# Substitutions in a nanobody against a bacterial EthD domain-containing protein

Target, an EthD domain-containing protein: MIKLVYCLTKRYDIDHDSFYRYWLEEHGPLVNSVAEAIGASRYVQSHTILPELNELMIESRGLQAPYDGVTEVWWETISALEQGMSSAAGVEAQEKLIEDEARFIDFSRSRVFMTEEHEIFS

Starting nanobody (VHH): EVQLVESGGGLVQAGGSLRLSCAASGFTVSDAITGWYRQAPGKQRVVVASIFTNDLINYANSVKGRFTISRDNAKNTVYLQMNSLKPEDTAVYYCARLDFSFMRPGVSWGQGTQVTVSS

The two are predicted to dock like this:
Amino acid sequence: MIKLVYCLTKRYDIDHDSFYRYWLEEHGPLVNSVAEAIGASRYVQSHTILPELNELMIESRGLQAPYDGVTEVWWETISALEQGMSSAAGVEAQEKLIEDEARFIDFSRSRVFMTEEHEIFS
Amino acid sequence: EVQLVESGGGLVQAGGSLRLSCAASGFTVSDAITGWYRQAPGKQRVVVASIFTNDLINYANSVKGRFTISRDNAKNTVYLQMNSLKPEDTAVYYCARLDFSFMRPGVSWGQGTQVTVSS
Repeated sequence: MIKLVYCLTKRYDIDHDSFYRYWLEEHGPLVNSVAEAIGASRYVQSHTILPELNELMIESRGLQAPYDGVTEVWWETISALEQGMSSAAGVEAQEKLIEDEARFIDFSRSRVFMTEEHEIFS
Repeated sequence: EVQLVESGGGLVQAGGSLRLSCAASGFTVSDAITGWYRQAPGKQRVVVASIFTNDLINYANSVKGRFTISRDNAKNTVYLQMNSLKPEDTAVYYCARLDFSFMRPGVSWGQGTQVTVSS
């Protein structure tokens, strides 16, 4: 199993509540509608909460500001990822997703990377 | 202009071997994710094997242990060595360059080469 991790920073011109509402209620259903096309097996949104606790953890370690949330997307295998991303439907889905992300995500302050999970405890 | 030209397909009996070649131009094979896909009649095109720029190799489960992908950077060519061929391997085989860029996702395909495995 492989996982995409997308650390999101909201656009400056979008207020807090509008960002989370759009992400959950508009973008989330779009991802669901194209999940088969991109070959994705799981999609999870983690919305950043507890800002005071975050500030304490950040200060104690000298960290940078938190992201506004994290998107996680799973594929069963690298083949499933390659199959989805190379198909005509998958290419079209990726174009739709990128266009929609630009409506609420600040790409210049967001990060995406592929990961492999190593479960220590469950 | 990106071009991918496959060769080496043909008719072979079950248990036999073939080696496919993909001559690339317009890009350097070591700088891109490249791979082999196949399409059986009436089926969707599926990945068979791929090689990443860091030399990570991925195989579909159905071909592991039988097929080997490799590349020759001096010839700008990607190969697929196919051993222990089965009738289920009958398909058109395509070489591909895969672009995961979120700004311009896509794939470049070759024209395909037919592989037919008779029982």

The site is largely helical. Target residues from Ile78 to Ser86 meet the binder's framework, CDR2 and part of CDR3, while CDR3 also reaches target Gln94 and Ile98. All structures and binding outcomes here are predictions, with no experimental measurements behind them. Residues are numbered sequentially along each chain, not by an antibody scheme. Each mutant is built on and compared with the incumbent, the best design so far.

## G106R/V107T

Two CDR3 residues change together: Gly106, which grazes target Val91, and Val107, which rests on target Ser86. In this binder, G106R/V107T is predicted to reduce binding, and the starting design remains the incumbent.

Arg106 finds no lasting partner, and Thr107 only brushes target Met85 and Ser86. Binder Tyr37 gains a hydrogen bond to Ser86, but binder Leu98 and Phe102 lose contact with target Glu82 and Val112, respectively. The more polar pair may loosen the loop's packing, although neither substitution can be blamed individually.

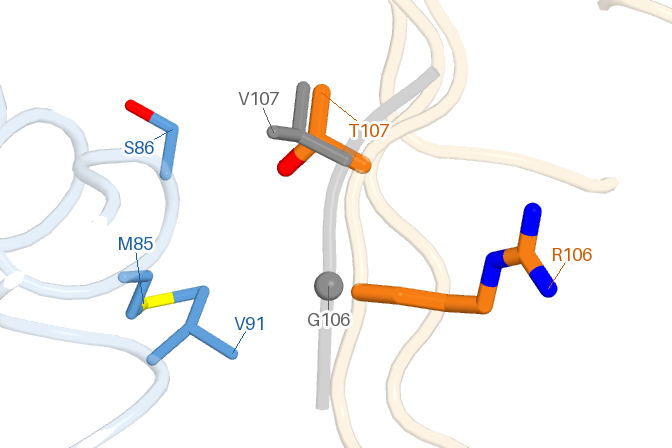
G106R/V107T beside target Met85, Ser86 and Val91, with old side chains in gray, new ones in orange and target residues in blue. Throughout, dashed lines are the polar contacts of just the one model drawn; the description keeps to bonds found in a majority of the models.

## F52Y

Phe52 in CDR2 lies against target Ile78 and Glu82, and tyrosine adds a hydroxyl to its ring. The computed verdict on F52Y is improved binding, and this mutant becomes the incumbent.

Tyr52 still leans on Glu82 and now hydrogen-bonds to it, though it no longer packs against Ile78. Binder Tyr37 gains hydrogen bonds to target Ser86 and the Glu82 backbone, while binder Leu98 and Phe102 give up some packing. The likely benefit is a donor for the target carboxylate, supplied without sacrificing the aromatic ring.

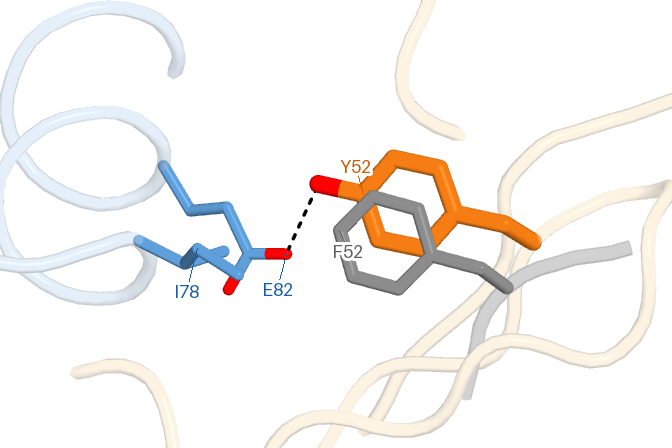
F52Y with target Ile78 and Glu82.

## S101L

Ser101 in CDR3, in marginal contact with target Ile98, becomes a larger, nonpolar leucine. In the S101L mutant, predicted recognition of the target is about equal to that of the incumbent, which is retained.

Leu101 makes no persistent contact, so its added hydrophobic surface appears to go unused. Elsewhere, binder Trp109 settles against target Ser86, while packing is lost between binder Tyr52 and target Glu82 and between binder Phe102 and target Ile98.

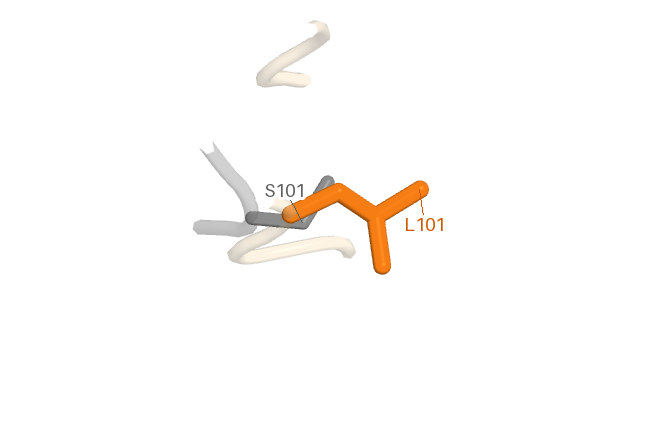
S101L, with no target residue near enough to draw.

## T28L/S101L

Leucine replaces both Thr28 in CDR1, which has no stable target contact, and Ser101, at the edge of target Ile98. Versus the incumbent, T28L/S101L is expected to bind about equally well, and the pair is not kept.

Neither leucine engages the target, and binder Phe102 again leaves Ile98. Both positions seem poorly placed to bury a nonpolar side chain in the interface.

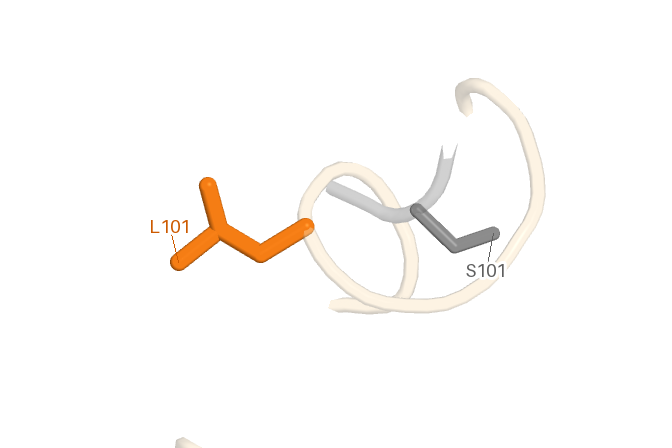
S101L in the double mutant, with the old binder laid onto the new pose and no target residue in drawing range.

## M103L

Met103 in CDR3 has no consistent contact with the target, and leucine exchanges its flexible thioether for a branched hydrocarbon. According to the prediction, the M103L mutant binds much as the incumbent does, so methionine stays.

Leu103 is likewise unengaged, which probably explains the neutral result. New packing between binder Phe100 and target Glu82 brings no evident advantage.

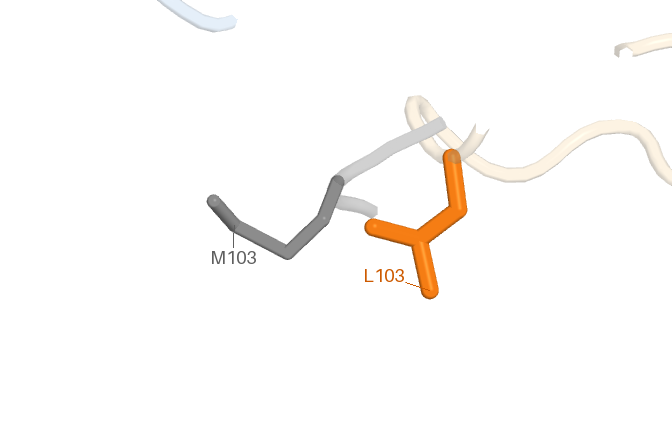
M103L, with no target residue close enough to show.

## S101L/R104K

In CDR3, leucine replaces Ser101, which skims target Ile98, and lysine replaces Arg104, which has no regular target partner. In this binder, S101L/R104K leaves modelled binding essentially unaltered, and the incumbent stands.

Neither new side chain holds a target contact. Binder Trp109 gains packing with target Ser86 as binder Phe102 loses it with Ile98. Lysine preserves the positive charge, plausibly making that exchange easy to tolerate.

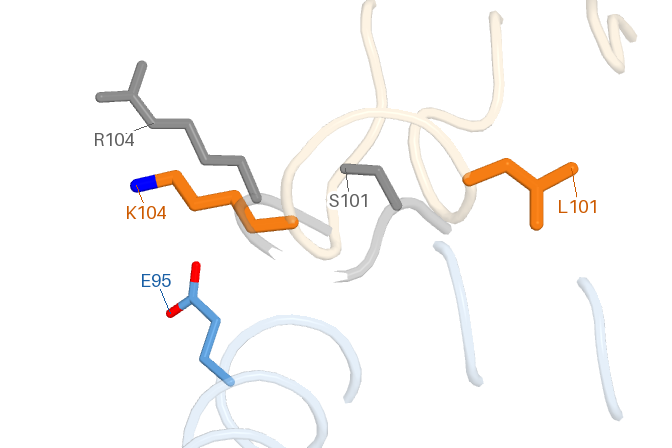
S101L/R104K with target Glu95.

## P105V/G106I

Pro105 in CDR3 sits against target Gln94 and Glu95, and its neighbor Gly106 lightly touches target Val91. Both become β-branched residues. The computed verdict on P105V/G106I is weaker binding, and the pair is discarded.

Val105 meets target Met85 instead, and Ile106 has no stable contact. Binder Tyr37 loses its bond to the target Glu82 backbone, and binder Phe102 parts from target Ile98. Adjacent branched residues may reshape the loop, but this mutant alone cannot separate their effects.

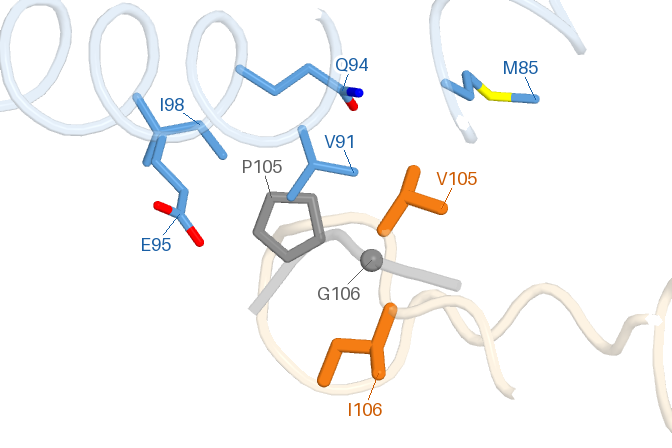
P105V/G106I with target Met85, Val91, Gln94, Glu95 and Ile98.

## V107L

Val107 in CDR3, which contacts target Ser86, grows by one carbon to leucine. In the V107L mutant, predicted recognition is poorer than in the incumbent, so valine is retained.

Leu107 still rests on Ser86 and no other contact changes, leaving the decline unexplained by contacts. The compact shape of valine may simply fit this spot better.

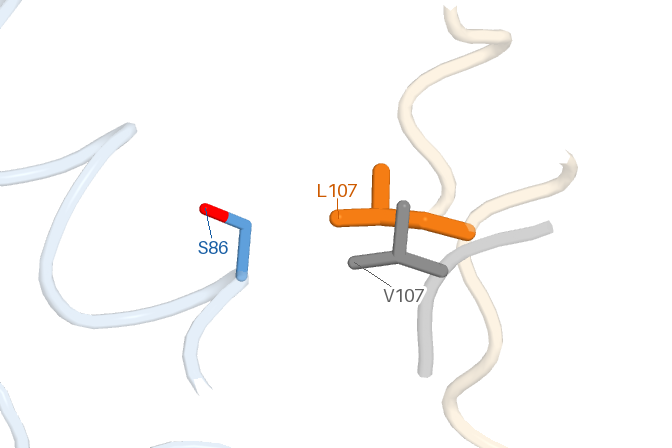
V107L with target Ser86.

## N58Y/S101N

Asn58 in CDR2 lies against target Ile78 and hydrogen-bonds to target Ser79 and Glu82. It becomes tyrosine, while binder Ser101, just touching target Ile98, becomes asparagine. Versus the incumbent, N58Y/S101N is predicted to bind far worse, and it is dropped.

The mutant cannot be placed reliably on the target, so its contacts are unknown. Replacing a small, well-connected amide with a bulky ring is a plausible cause, although the substitutions are not tested separately.

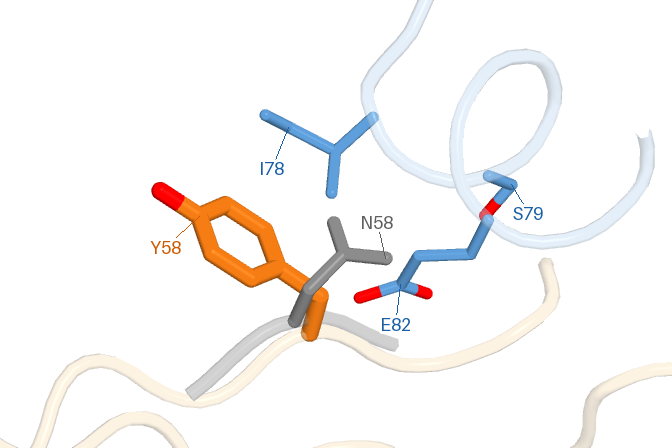
N58Y with target Ile78, Ser79 and Glu82.

## S50R

Ser50 in CDR2 hydrogen-bonds to target Glu82, and arginine puts a long, positively charged side chain in its place. According to the prediction, the S50R mutant binds far worse than the incumbent, and serine stays.

No dependable model of the complex emerges. Arginine can pair with glutamate in principle, but a gap spanned by a serine hydroxyl probably leaves too little room for it. Complementary charge helps only when the side chain fits.

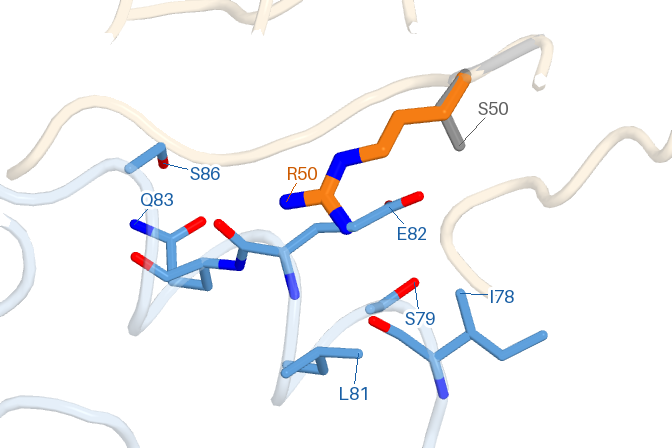
S50R laid onto the earlier design's pose, with target Ile78, Ser79, Leu81, Glu82, Gln83 and Ser86.

## S101Y

Tyrosine introduces an aromatic ring at Ser101, the CDR3 residue bordering target Ile98. In this binder, S101Y has no appreciable effect on predicted binding and is not adopted.

Tyr101 finds no lasting partner, suggesting that the ring is accommodated outside the interface. Binder Trp109 picks up target Ser86, while binder Tyr37 releases the target Glu82 backbone and binder Phe102 releases Ile98.

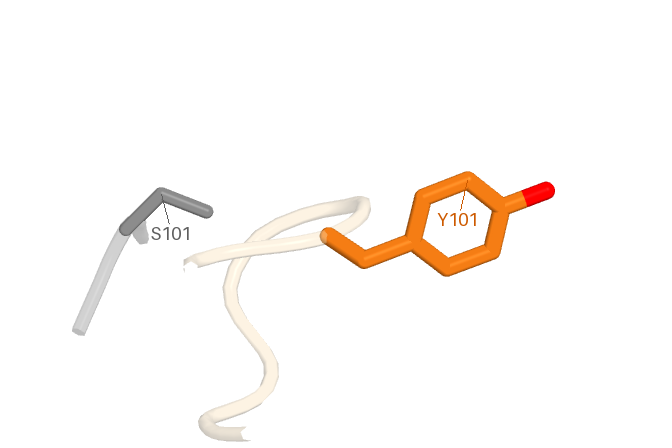
S101Y, with the old binder laid onto the new pose and no target residue near enough to draw.

## N58M

Methionine replaces Asn58 in CDR2, whose contacts are with target Ile78, Ser79 and Glu82. The computed verdict on N58M is much weaker binding, and the incumbent is unchanged.

The binding geometry is too uncertain to assign contacts, but here the effect belongs to position 58 alone. Methionine offers nonpolar surface yet cannot reproduce the amide's hydrogen bonding. Together with the tyrosine-containing mutant, this suggests a need for a short, polar side chain.

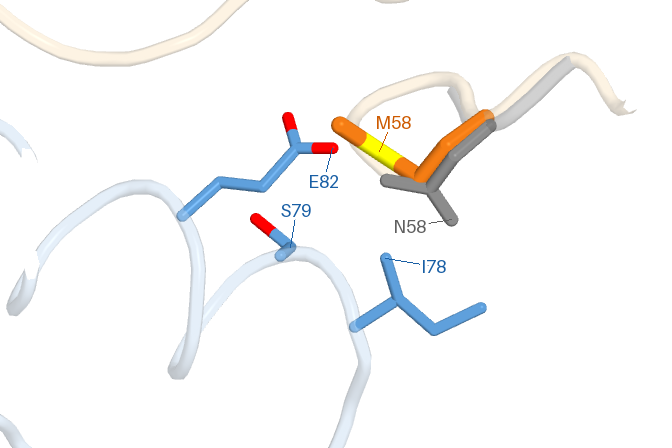
N58M with target Ile78, Ser79 and Glu82.

## S101M

Binder Ser101, with its glancing contact to target Ile98, becomes a long, flexible methionine. In the S101M mutant, expected recognition roughly matches that of the incumbent, which remains in place.

Met101 does not settle on the target, and the only gain is between binder Trp109 and target Ser86. Extra reach apparently offers little at this position.

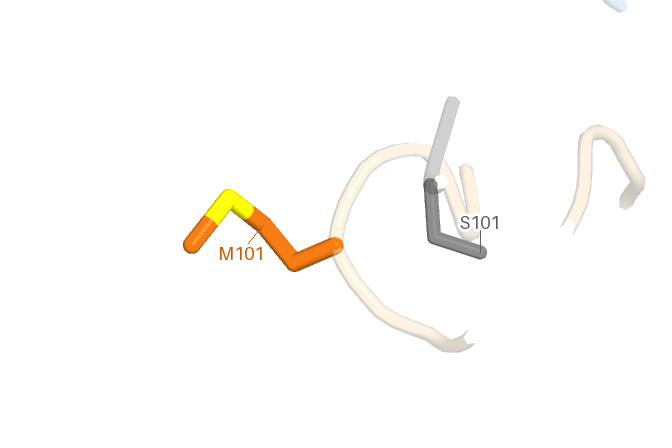
S101M, with no target residue in drawing range.

## S50I/P105L

Isoleucine replaces Ser50, a CDR2 hydrogen-bond partner of target Glu82, and leucine replaces Pro105, which abuts target Gln94 and Glu95 from CDR3. Versus the incumbent, S50I/P105L is modelled to bind far worse and is rejected.

No trustworthy arrangement of the complex is obtained. Isoleucine removes a hydroxyl and adds bulk beside a carboxylate, so a penalty at position 50 would agree with S50R. A contribution from Leu105 cannot be excluded.

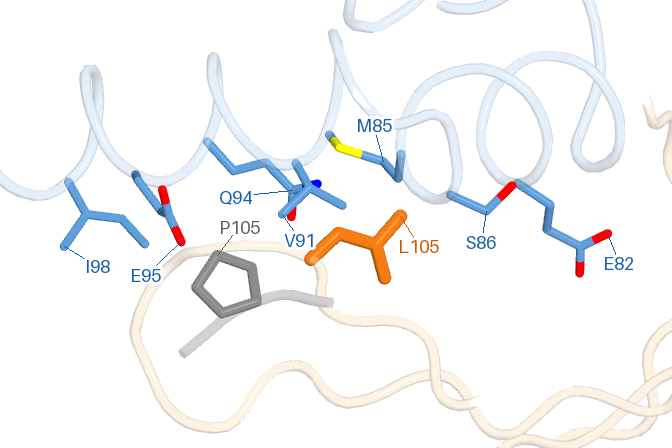
P105L in the double mutant, laid onto the earlier design's pose, with target Glu82, Met85, Ser86, Val91, Gln94, Glu95 and Ile98.

## G106W

Gly106 in CDR3, which scarcely reaches target Val91, becomes tryptophan, the largest residue. According to the prediction, the G106W mutant binds about as well as the incumbent, and glycine is kept.

Trp106 lies against target Ile98, and binder Trp109 gains contact with target Ser86. Position 106 can evidently accept bulk. The contacts do not show why the extra packing brings no benefit, though constraining a glycine backbone might offset it.

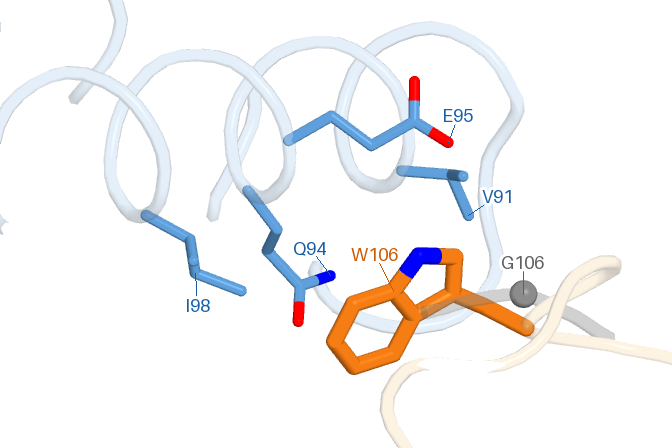
G106W with target Val91, Gln94, Glu95 and Ile98.

## P105V

Binder Pro105, in contact with target Gln94 and Glu95, becomes valine, this time with Gly106 intact. In this binder, P105V is predicted to boost binding, making F52Y/P105V the incumbent.

Val105 retains the Gln94 contact. Binder Met103 takes over from Phe102 against target Ile98, and binder Trp109 meets target Ser86, although binder Tyr37 loses its bond to the target Glu82 backbone. Removing the proline ring may let CDR3 seat more favorably. Comparison with P105V/G106I now implicates Ile106 in that mutant's decline, at least alongside Val105.

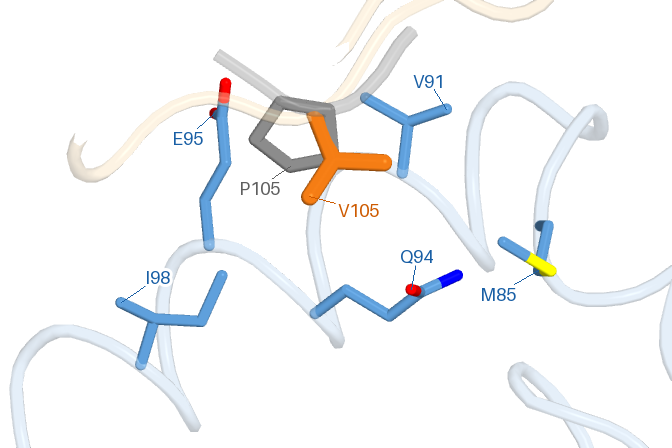
P105V with target Met85, Val91, Gln94, Glu95 and Ile98.

## S101L, revisited

Binder Ser101 now has no stable target contact, and leucine is introduced again. The computed verdict on S101L in this background is weaker binding, so F52Y/P105V stands.

Leu101 also stays unengaged, and binder Val105 gains contact with target Met85. These contacts do not account for the loss. Because S101L is neutral alongside Pro105, its effect probably depends on the conformation of the surrounding loop.

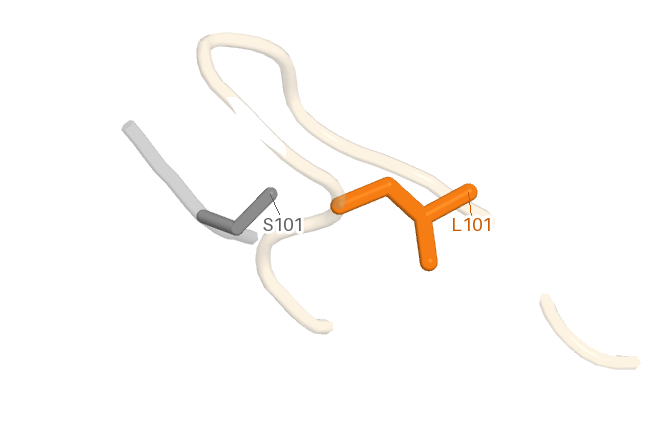
S101L, with no target residue close enough to appear.

## V29L/L56F

Val29 in CDR1 becomes leucine, and Leu56 in CDR2 becomes phenylalanine. Neither original residue contacts the target consistently. In the V29L/L56F mutant, predicted recognition is improved over the incumbent, and both substitutions are kept.

Phe56 reaches target Ile78, while Leu29 remains unengaged. An aromatic ring covering this nonpolar side chain is a reasonable explanation, but without the single mutants the gain belongs to the pair.

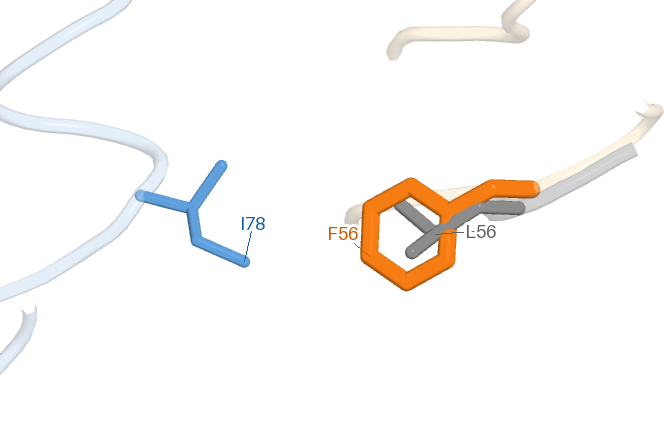
L56F with target Ile78.

## V29L/F52Y/L56F/P105V

This combination is the best design overall and is predicted to bind far better than the starting nanobody, with a confidently modelled interface.

Final sequence: EVQLVESGGGLVQAGGSLRLSCAASGFTLSDAITGWYRQAPGKQRVVVASIYTNDFINYANSVKGRFTISRDNAKNTVYLQMNSLKPEDTAVYYCARLDFSFMRVGVSWGQGTQVTVSS

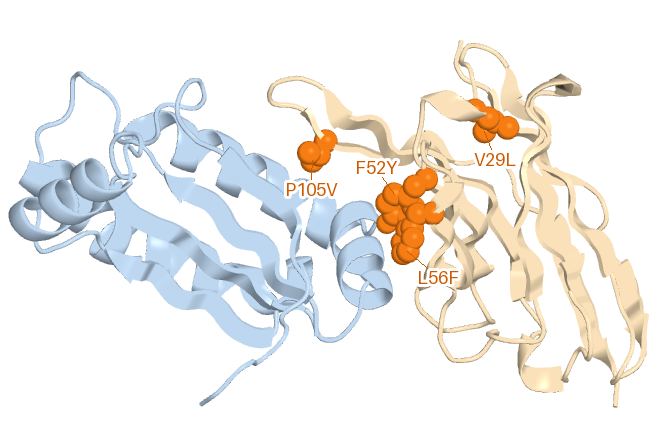
The whole final complex, with the target in pale blue, the binder in pale orange and side chains that differ from the start as orange spheres.

## What the target wants from a binder

The predictions favor a closely fitted set of hydrogen-bond donors around target Glu82: binder Ser50, Tyr52 and Asn58, the last also bonding to target Ser79. Positions 50 and 58 appear to need small, polar side chains, since every mutant that alters either fares far worse. The framework also participates, with binder Tyr37 bonding to target Ser86 and the backbone of binder Arg45 and Val47 bonding to target Gln83.

Around this polar center, the models favor nonpolar packing. Binder Phe56, Phe100 and Met103 cover target Ile78, Met85 and Ile98, respectively. Valine is preferred to proline at binder position 105, where it finally meets target Val91, Gln94 and Glu95, and to leucine at position 107, against target Ser86.

The predictions argue against bulk at binder positions 50 and 58, against replacing Val107, and against Ile106 or Leu101 once Val105 is present. They also give no reason to enlarge position 101 with other nonpolar or aromatic residues, which fail to engage the target.